The binder covers a patch on a BadM/Rrf2 family transcriptional regulator from Commensalibacter, where a helical face of mixed polar and nonpolar side chains adjoins short strands and an arginine-bearing loop.

Target sequence: MQISLYTDYALRVLVYLSIHQNRLSSINEIATCYDISQNHLMKVVHHLGKADLISTVRGRKGGLQLSRPPSEITLGSIVRHTEDTEQPIKCGKCIIKEACAIKTIIHKAFDAFYNVLDQYTLDCILQDYDKLEVLLTTIRPQHIDCKTTFS

Starting design, an 86-residue minibinder: NWLSEDQIDEMWNEVKKHISEEDYGQLMYDILQLYDEFDDEGVEDVSDDEADYRLRDVVSEWVEEGSEAFDNLLKIFKKYFQKMKQ

Backbone model:
């Protein structure tokens, strides 16, 4: 079982914004940092905005930020917004539906999965904040001037 | 009547022709947020004049009014707003 690419990108965006809480960040900036498609990232960010996980300021001087502190955002809340949670198993036309416990068992498994994720906040996954900050700040082609190493 | 994934991809390909690579992802996001507002208000309840005004307000943050790029972008975004009504 694997979380979706969509969820993976959403988590990356939220980690990035958690590291750069003191400023707004652009879609191009984040996409460049992670080397991912702006088109795909824009769609992910749009969904995160609809879920009220991020907020925005419009225009060239604007950008993206978290809607609330990382300590208030659970991993369970993120994954619920980014994964399909409608029905983990579809029993509607199954001939043994009335005697089958499979749907109930599967729902219990997903409840346990989310119960674990609800115990962790976004700030918990930033265990090495200083290392993450270096990685997410120094990987920026427009701000790295190779010529300054010679002056 | 929210736009499909394919329609958003089409819009993206039209938009990127008129704005820099650094800006088009964020412009697209700003426009999609405005489309969300239109949808929340009821697409049929937002007049074409109201949509024109609010779209101009967003695009003007990125491209100078009166430029060819502004006119092309506005035309694109008005086209896709009309598709939301369908």
């Amino acid at each position: 079982m694997q979380i979706s690419l969509y969820t993976d990108y959403a988590l990356r965006v939220l980690v990035y914004l958690s590291i750069h809480q003191n400023r707004l960040s652009s879609i191009n900036e984040i996409a460049t940092c992670y080397d991912i498609s702006q088109n795909h990232l824009m769609k992910v960010v749009h969904h995160l905005g609809k879920a009220d996980l991020i907020s925005t300021v419009r225009g060239r001087k604007g950008g993206l930020q978290l809607s609330r502190p990382p300590s208030e955002i659970t991993l369970g809340s993120i994954v619920r917004h980014t994964e399909d949670t409608e029905q983990p198993i579809k029993c509607g036309k199954c001939i043994i539906k009335e005697a089958c416990a499979i749907k109930t068992i599967i729902h219990k498994a997903f409840d346990a999965f989310y119960n674990v994720l609800d115990q962790y906040t976004l700030d918990c996954i930033l265990q090495d904040y200083d290392k993450l900050e270096v990685l997410l700040t120094t990987i920026r082609p427009q701000h790295i001037d190779c010529k300054t190493t010679f002056s | 009547n929210w736009l499909s994934e394919d329609q958003i991809d089409e819009m993206w390909n039209e938009v990127k022709k008129h704005i820099s690579e650094e800006d088009y992802g964020q412009l697209m996001y700003d426009i999609l947020q405005l489309y969300d507002e239109f949808d929340d208000e009821g697409v049929e309840d937002v007049s074409d004049d109201e949509a024109d005004y609010r779209l101009r307000d967003v695009v003007s943050e990125w491209v100078e009014e009166g430029s060819e790029a502004f006119d092309n972008l506005l035309k694109i975004f008005k086209k896709y707003f009309q598709k939301m009504k369908q």

All structures and effects described here are predicted by a model, and none has been checked in the laboratory. Each trial compares a variant with the incumbent, the best design so far.

Q: Binder Gln26, in helix 2, rests against target Ile27 and hydrogen-bonds to its backbone. What does p.Gln26Asn do?

A: The modelled interaction gets stronger, and this variant becomes the incumbent. Asn26 keeps those contacts and adds target Ser26, although binder Gly25 loses a backbone hydrogen bond to target Gln38 and binder Tyr29 leaves Ile27. The shorter amide probably fits this stretch of backbone more neatly.

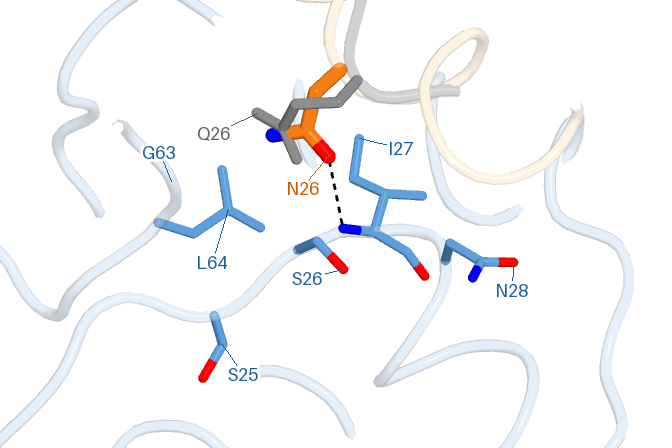
Close-up of p.Gln26Asn with target Ser26 and Ile27, showing the old side chain in gray, the new one in orange and target residues in blue. Only one of the repeated predictions is pictured each time, with dashes for its possible hydrogen bonds; some don't hold up in repeat predictions, and the text doesn't count them.

Q: Binder Leu32, in helix 2, lies against target Met42 and His46. How does p.Leu32Gly fare?

A: It comes out behind in the prediction, so leucine stays. Gly32 only grazes His46, and binder Asp36 no longer nestles against target His46 and Lys50. Glycine likely leaves a nonpolar gap and may loosen the helix.

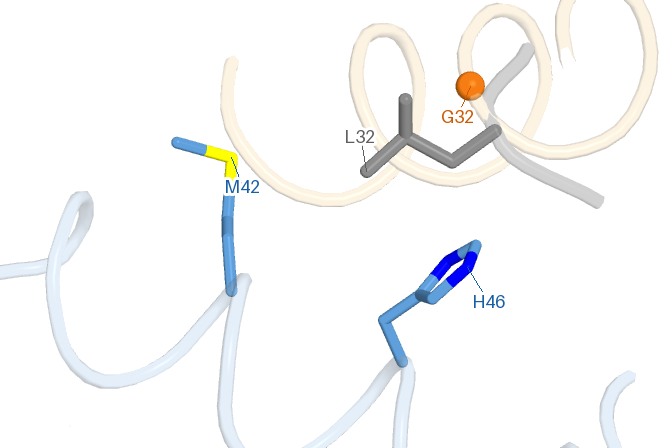
The p.Leu32Gly site with target Met42 and His46.

Q: In helix 1, binder Asp9 hydrogen-bonds to target Asn39 and forms a salt bridge with Lys43. What follows from p.Asp9Glu?

A: The substitution is predicted to diminish binding and is dropped. Glu9 merely brushes these partners, and binder Trp12 loses contact with target Gln38. The charge is unchanged, so the extra methylene probably carries the carboxylate out of position.

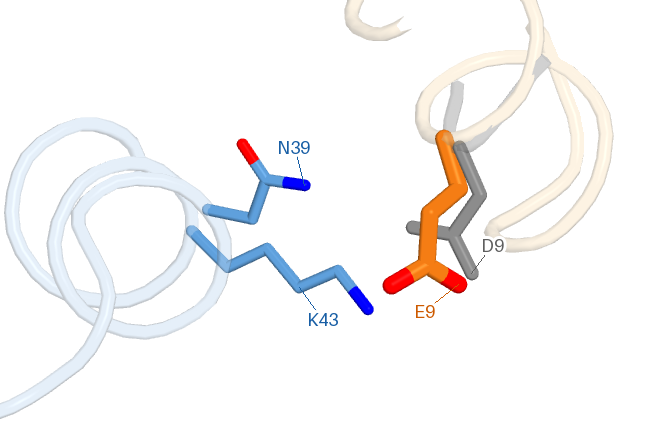
The p.Asp9Glu site with target Asn39 and Lys43.

Q: Binder Gln33, in helix 2, lightly touches target His46 and Thr56, while Asp45, in a binder loop, has no lasting contact with the target. What comes of p.Gln33Lys/p.Asp45Asn?

A: The pair comes out ahead in the prediction, and both are carried forward. Contacts at these positions stay as they are, but binder Glu61 gains a salt bridge with target Arg58. That bridge or the binder's reduced negative charge may help; neither substitution can be credited alone.

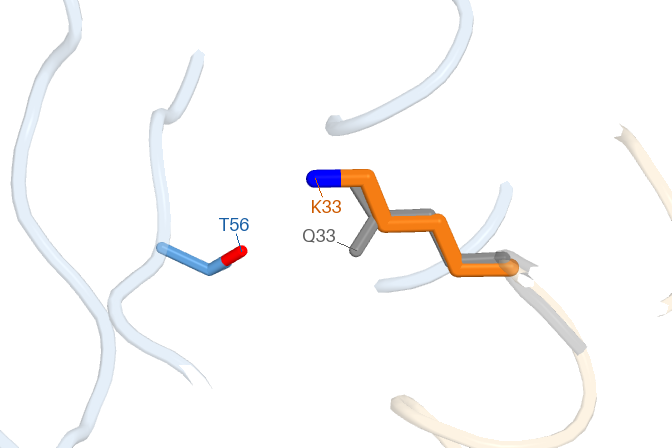
Close-up of p.Gln33Lys with target Thr56.

Q: Binder Glu21, in helix 2, makes a backbone hydrogen bond to target Gln38. What is the effect of p.Glu21Gln?

A: Predicted binding is about the same, and the incumbent stands. Gln21 keeps the bond, which presumably has little need of the side chain's charge.

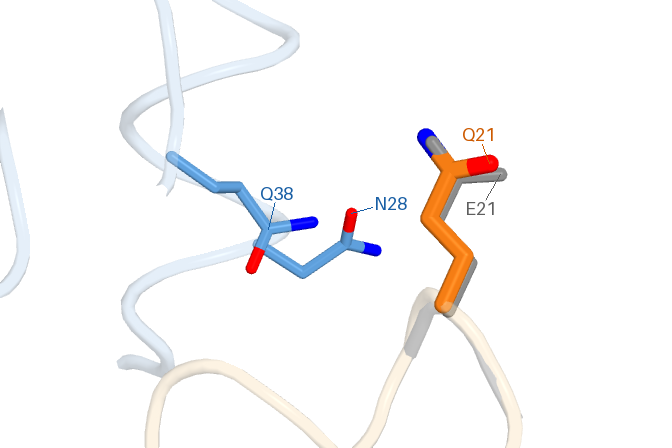
The p.Glu21Gln site with target Asn28 and Gln38.

Q: Binder Trp12, in helix 1, spreads across target Gln38, Asn39 and Met42. How does p.Trp12His compare?

A: The modelled interaction gets weaker, so tryptophan remains. His12 retains only the contact with Asn39. Its smaller, more polar ring seems unable to cover the surface that the indole spans.

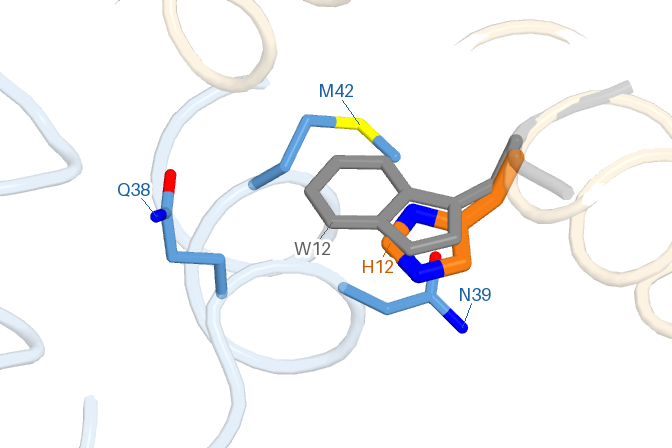
Close-up of p.Trp12His with target Gln38, Asn39 and Met42.

Q: Binder Asp9 links helix 1 to target Asn39 and Lys43. What happens with p.Asp9Thr?

A: This variant falls far behind in the prediction and is set aside. Thr9 hydrogen-bonds to Lys43, but the salt bridge and the bond to Asn39 are gone. Since glutamate costs less, negative charge appears to matter here along with reach, and threonine's branching may also suit the helix poorly.

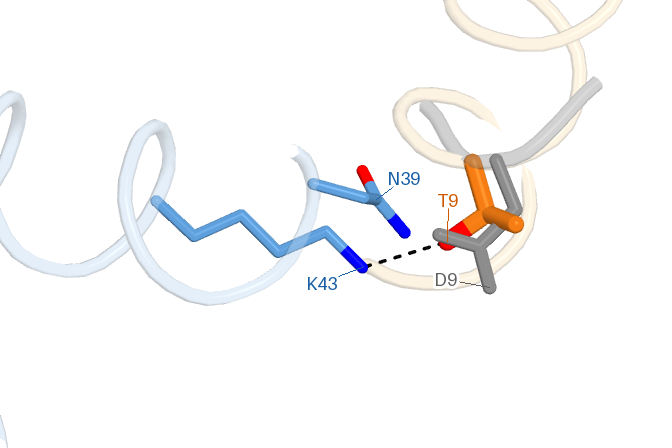
Target Asn39 and Lys43 beside p.Asp9Thr.

Q: Binder Trp62, in helix 3, lies over target Gly59 and Arg60, with a backbone hydrogen bond to Arg60. Where does p.Trp62Gln leave the design?

A: It is predicted to diminish binding sharply and is not kept. Gln62 preserves these contacts and adds a hydrogen bond to the Gly59 backbone, while binder Asn26 no longer rests against target Ile27. The added bond apparently cannot replace a broad aromatic face against this loop.

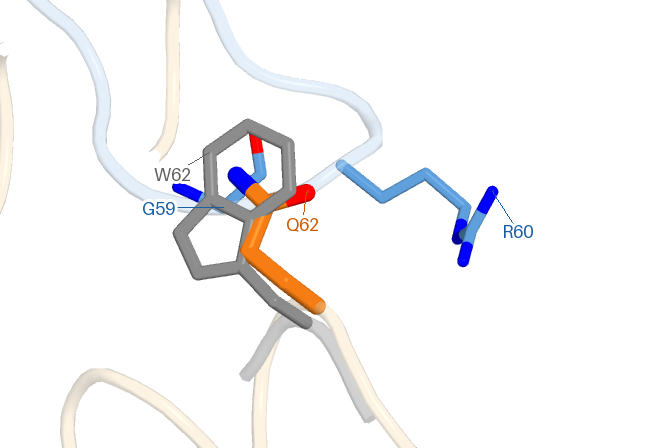
The p.Trp62Gln site with target Gly59 and Arg60.

Q: Binder Gly25, in helix 2, sits in light contact with target Ile27, Gln38 and Met42. What does p.Gly25Trp do?

A: The variant comes out far behind in the prediction, and glycine stays. The model cannot place this binder reliably, so its contacts are unknown. A plausible reading is that helix 2 runs too close to the target here to admit an indole.

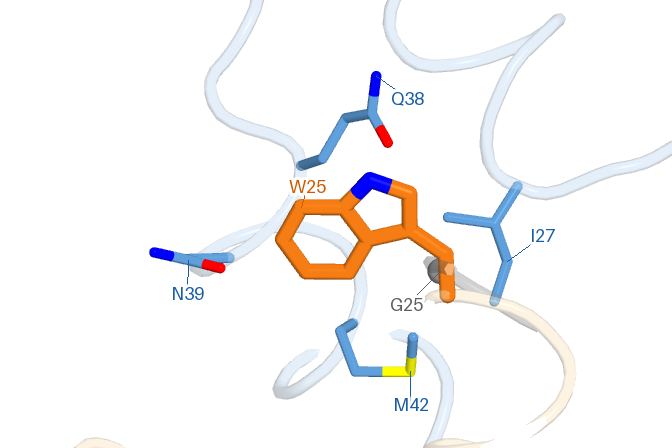
Close-up of p.Gly25Trp with target Ile27, Gln38, Asn39 and Met42.

Q: Binder Asp9 still pairs with target Asn39 and Lys43 from helix 1. How does p.Asp9Pro fare?

A: The modelled interaction gets much weaker, leaving the incumbent in place. Pro9 makes no sustained contact, binder Trp2 parts from target His46, and binder Trp12 from target Gln38. Besides removing the charge, proline lacks a backbone amide hydrogen and may distort the helix.

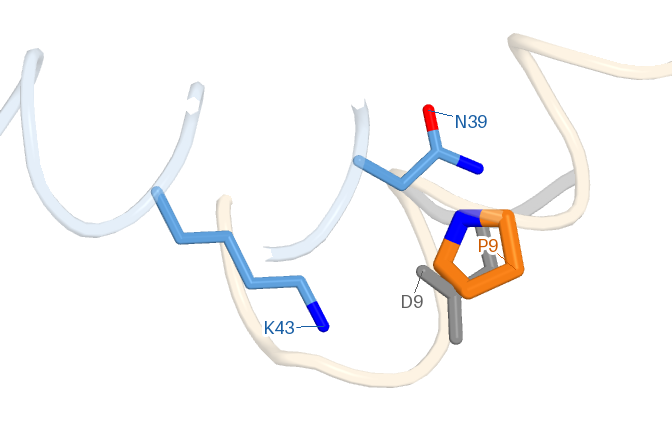
Close-up of p.Asp9Pro with target Asn39 and Lys43.

Q: In the incumbent, binder Glu5 of helix 1 just reaches target Lys43. What follows from p.Glu5Trp?

A: It is predicted to diminish binding, so glutamate is retained. Trp5 does settle against Lys43, but an acid near that lysine is probably worth more than the added contact.

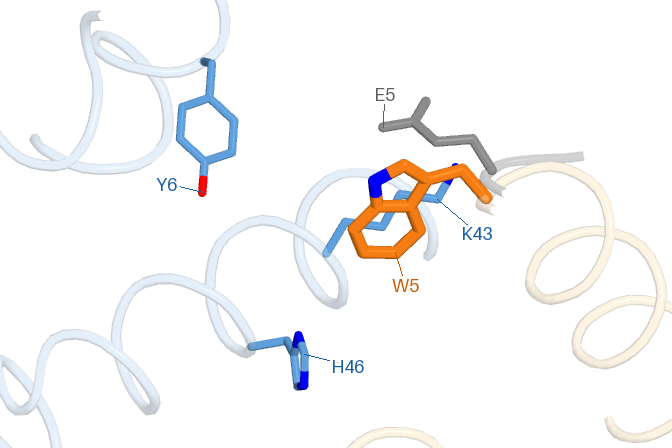
The p.Glu5Trp site with target Tyr6, Lys43 and His46.

Q: Val63, in a binder loop, skims target Arg60. What is the effect of p.Val63Tyr?

A: The prediction is essentially level, and the incumbent is unchanged. Tyr63 likewise only skims Arg60, suggesting a peripheral position. Elsewhere, target Gln38 regains its backbone hydrogen bond with binder Gly25 and loses its contact with binder Tyr24.

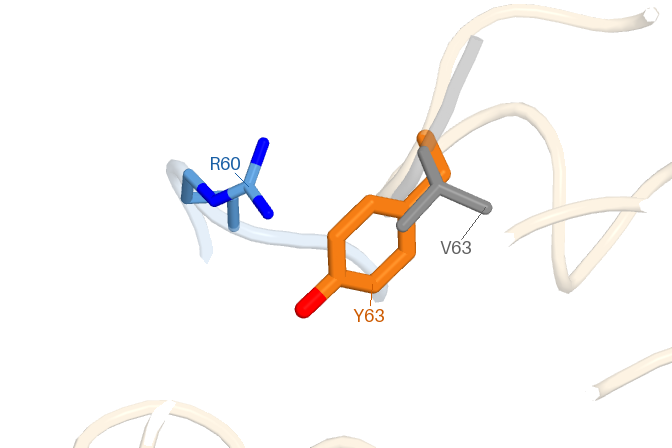
Target Arg60 beside p.Val63Tyr.

Q: Binder Tyr24, in helix 2, leans on target Gln38. How does p.Tyr24Leu compare?

A: The substitution is predicted to boost binding and joins the incumbent. Leu24 hardly meets Gln38, while binder Gly25 recovers its backbone hydrogen bond to that residue. A smaller side chain may let the helix seat better, but the same bond brings no gain in the previous trial, so the contacts do not fully explain this result.

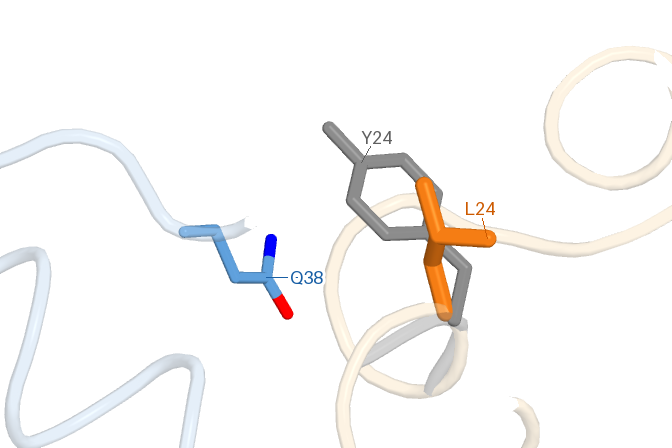
Close-up of p.Tyr24Leu with target Gln38.

Q: From helix 1, binder Trp12 covers target Gln38, Asn39 and Met42. What happens with p.Trp12Thr?

A: The modelled interaction weakens, and the substitution is dropped. Thr12 makes only glancing contact with Asn39 and Met42, although binder Glu21 gains a backbone hydrogen bond to target Asn28. As with histidine, lost coverage is the likely cause.

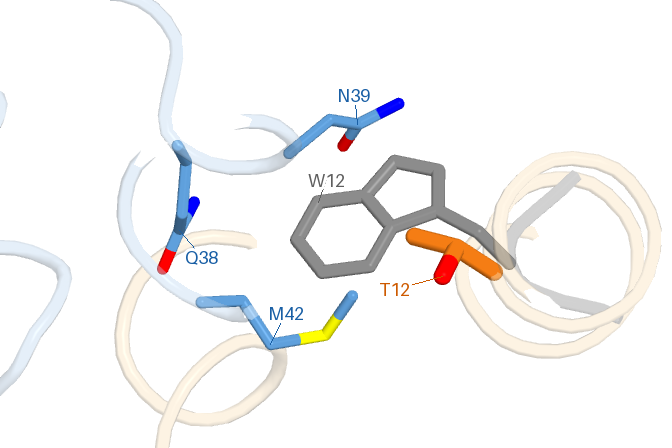
The p.Trp12Thr site with target Gln38, Asn39 and Met42.

Q: Binder Asn26, in helix 2, contacts target Ser26 and Ile27 and hydrogen-bonds to the Ile27 backbone; binder Asp57, in helix 3, forms a salt bridge with target Arg58. What comes of p.Asn26Trp/p.Asp57Glu?

A: The pair comes out behind in the prediction, and neither is kept. Trp26 reaches target Ile27, Thr56, Gly63 and Leu64, and bonds to the backbone of Gly59 instead. Glu57 loses the salt bridge. Binder Glu61 shifts its packing from Arg58 to Gly59 and loses a main-chain hydrogen bond with target Arg60. The lost polar links may outweigh the wider contact, though the two substitutions cannot be judged separately.

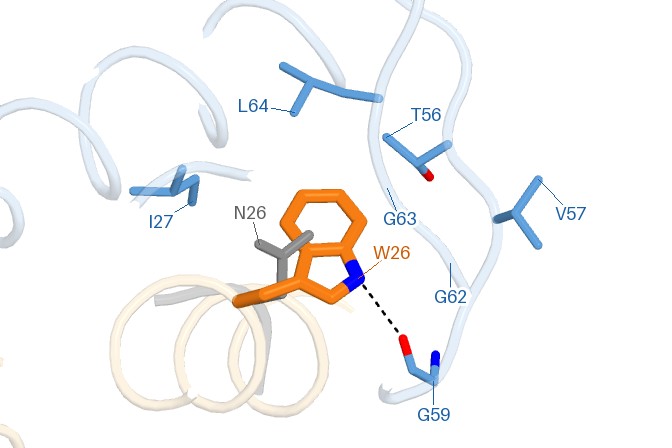
Close-up of p.Asn26Trp with target Ile27, Thr56, Gly59, Gly63 and Leu64.

Q: Binder Ile8, in helix 1, grazes target Met42 and Lys43; binder Asp30, in helix 2, lies against target Arg58 and hydrogen-bonds to the Gly59 backbone. What does p.Ile8His/p.Asp30Ser do?

A: The modelled interaction gets far weaker, and the incumbent holds. His8 sits more closely against Met42 and Lys43, but Ser30 has no stable contact. Binder Asn26 also loses its packing with target Ile27, and binder Glu61 its main-chain bond with target Arg60. A loosened hold on the target loop is a plausible cause, but neither substitution is tried alone.

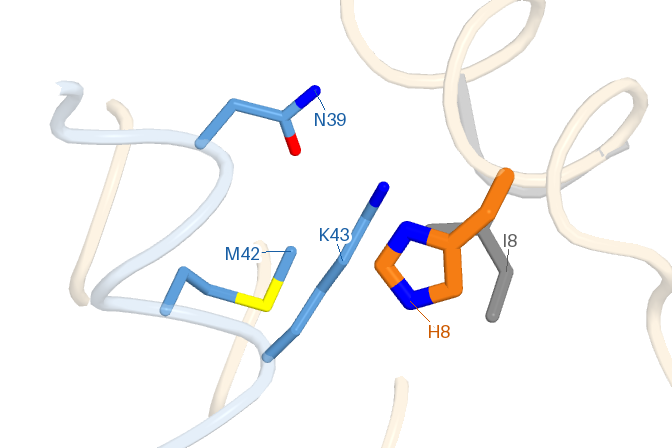
The p.Ile8His site with target Asn39, Met42 and Lys43.

The best design overall carries p.Tyr24Leu/p.Gln26Asn/p.Gln33Lys/p.Asp45Asn. It comes out far ahead of the start in the prediction, with a confidently modelled interface.

Final sequence: NWLSEDQIDEMWNEVKKHISEEDLGNLMYDILKLYDEFDDEGVENVSDDEADYRLRDVVSEWVEEGSEAFDNLLKIFKKYFQKMKQ

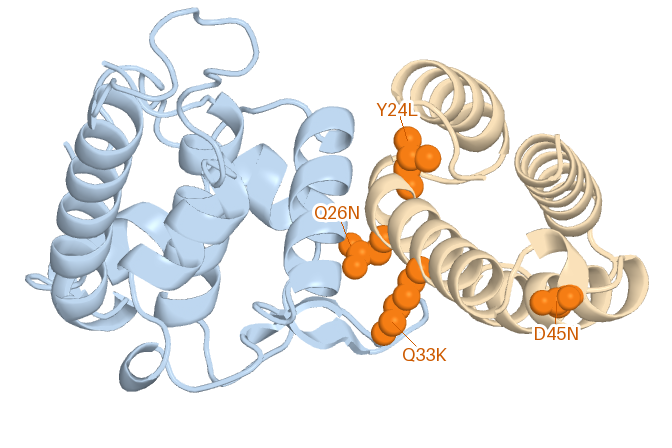
The whole final complex, with the target in pale blue, the binder in pale orange and side chains that differ from the start as orange spheres.

On the target's helical face, the predictions favor nonpolar cover flanked by acids. Binder Trp12, Met28 and Leu32 gather around target Met42, and the smaller replacements tried at 12 and 32 lose ground. Binder Glu5 and Asp9 meet target Lys43, with aspartate preferred at 9 even over glutamate. Binder Asp36 engages target His46 and Lys50, though no trial varies it.

Along binder helix 2, the predictions favor a compact fit: leucine over tyrosine at 24, glycine over tryptophan at 25, and a short amide at 26 for the backbone of target Ile27. At the target loop from Arg58 to Arg60, they favor a large aromatic side chain at binder position 62, accompanied by the binder's Asp23, Asp30, Asp57 and Glu61, whose individual worth is not isolated.

The changes to avoid are great bulk at 25, proline or loss of charge at 9, and shrinking either Trp12 or Trp62. Added contact alone is no assurance of stronger predicted binding, especially when it costs a well-placed polar group.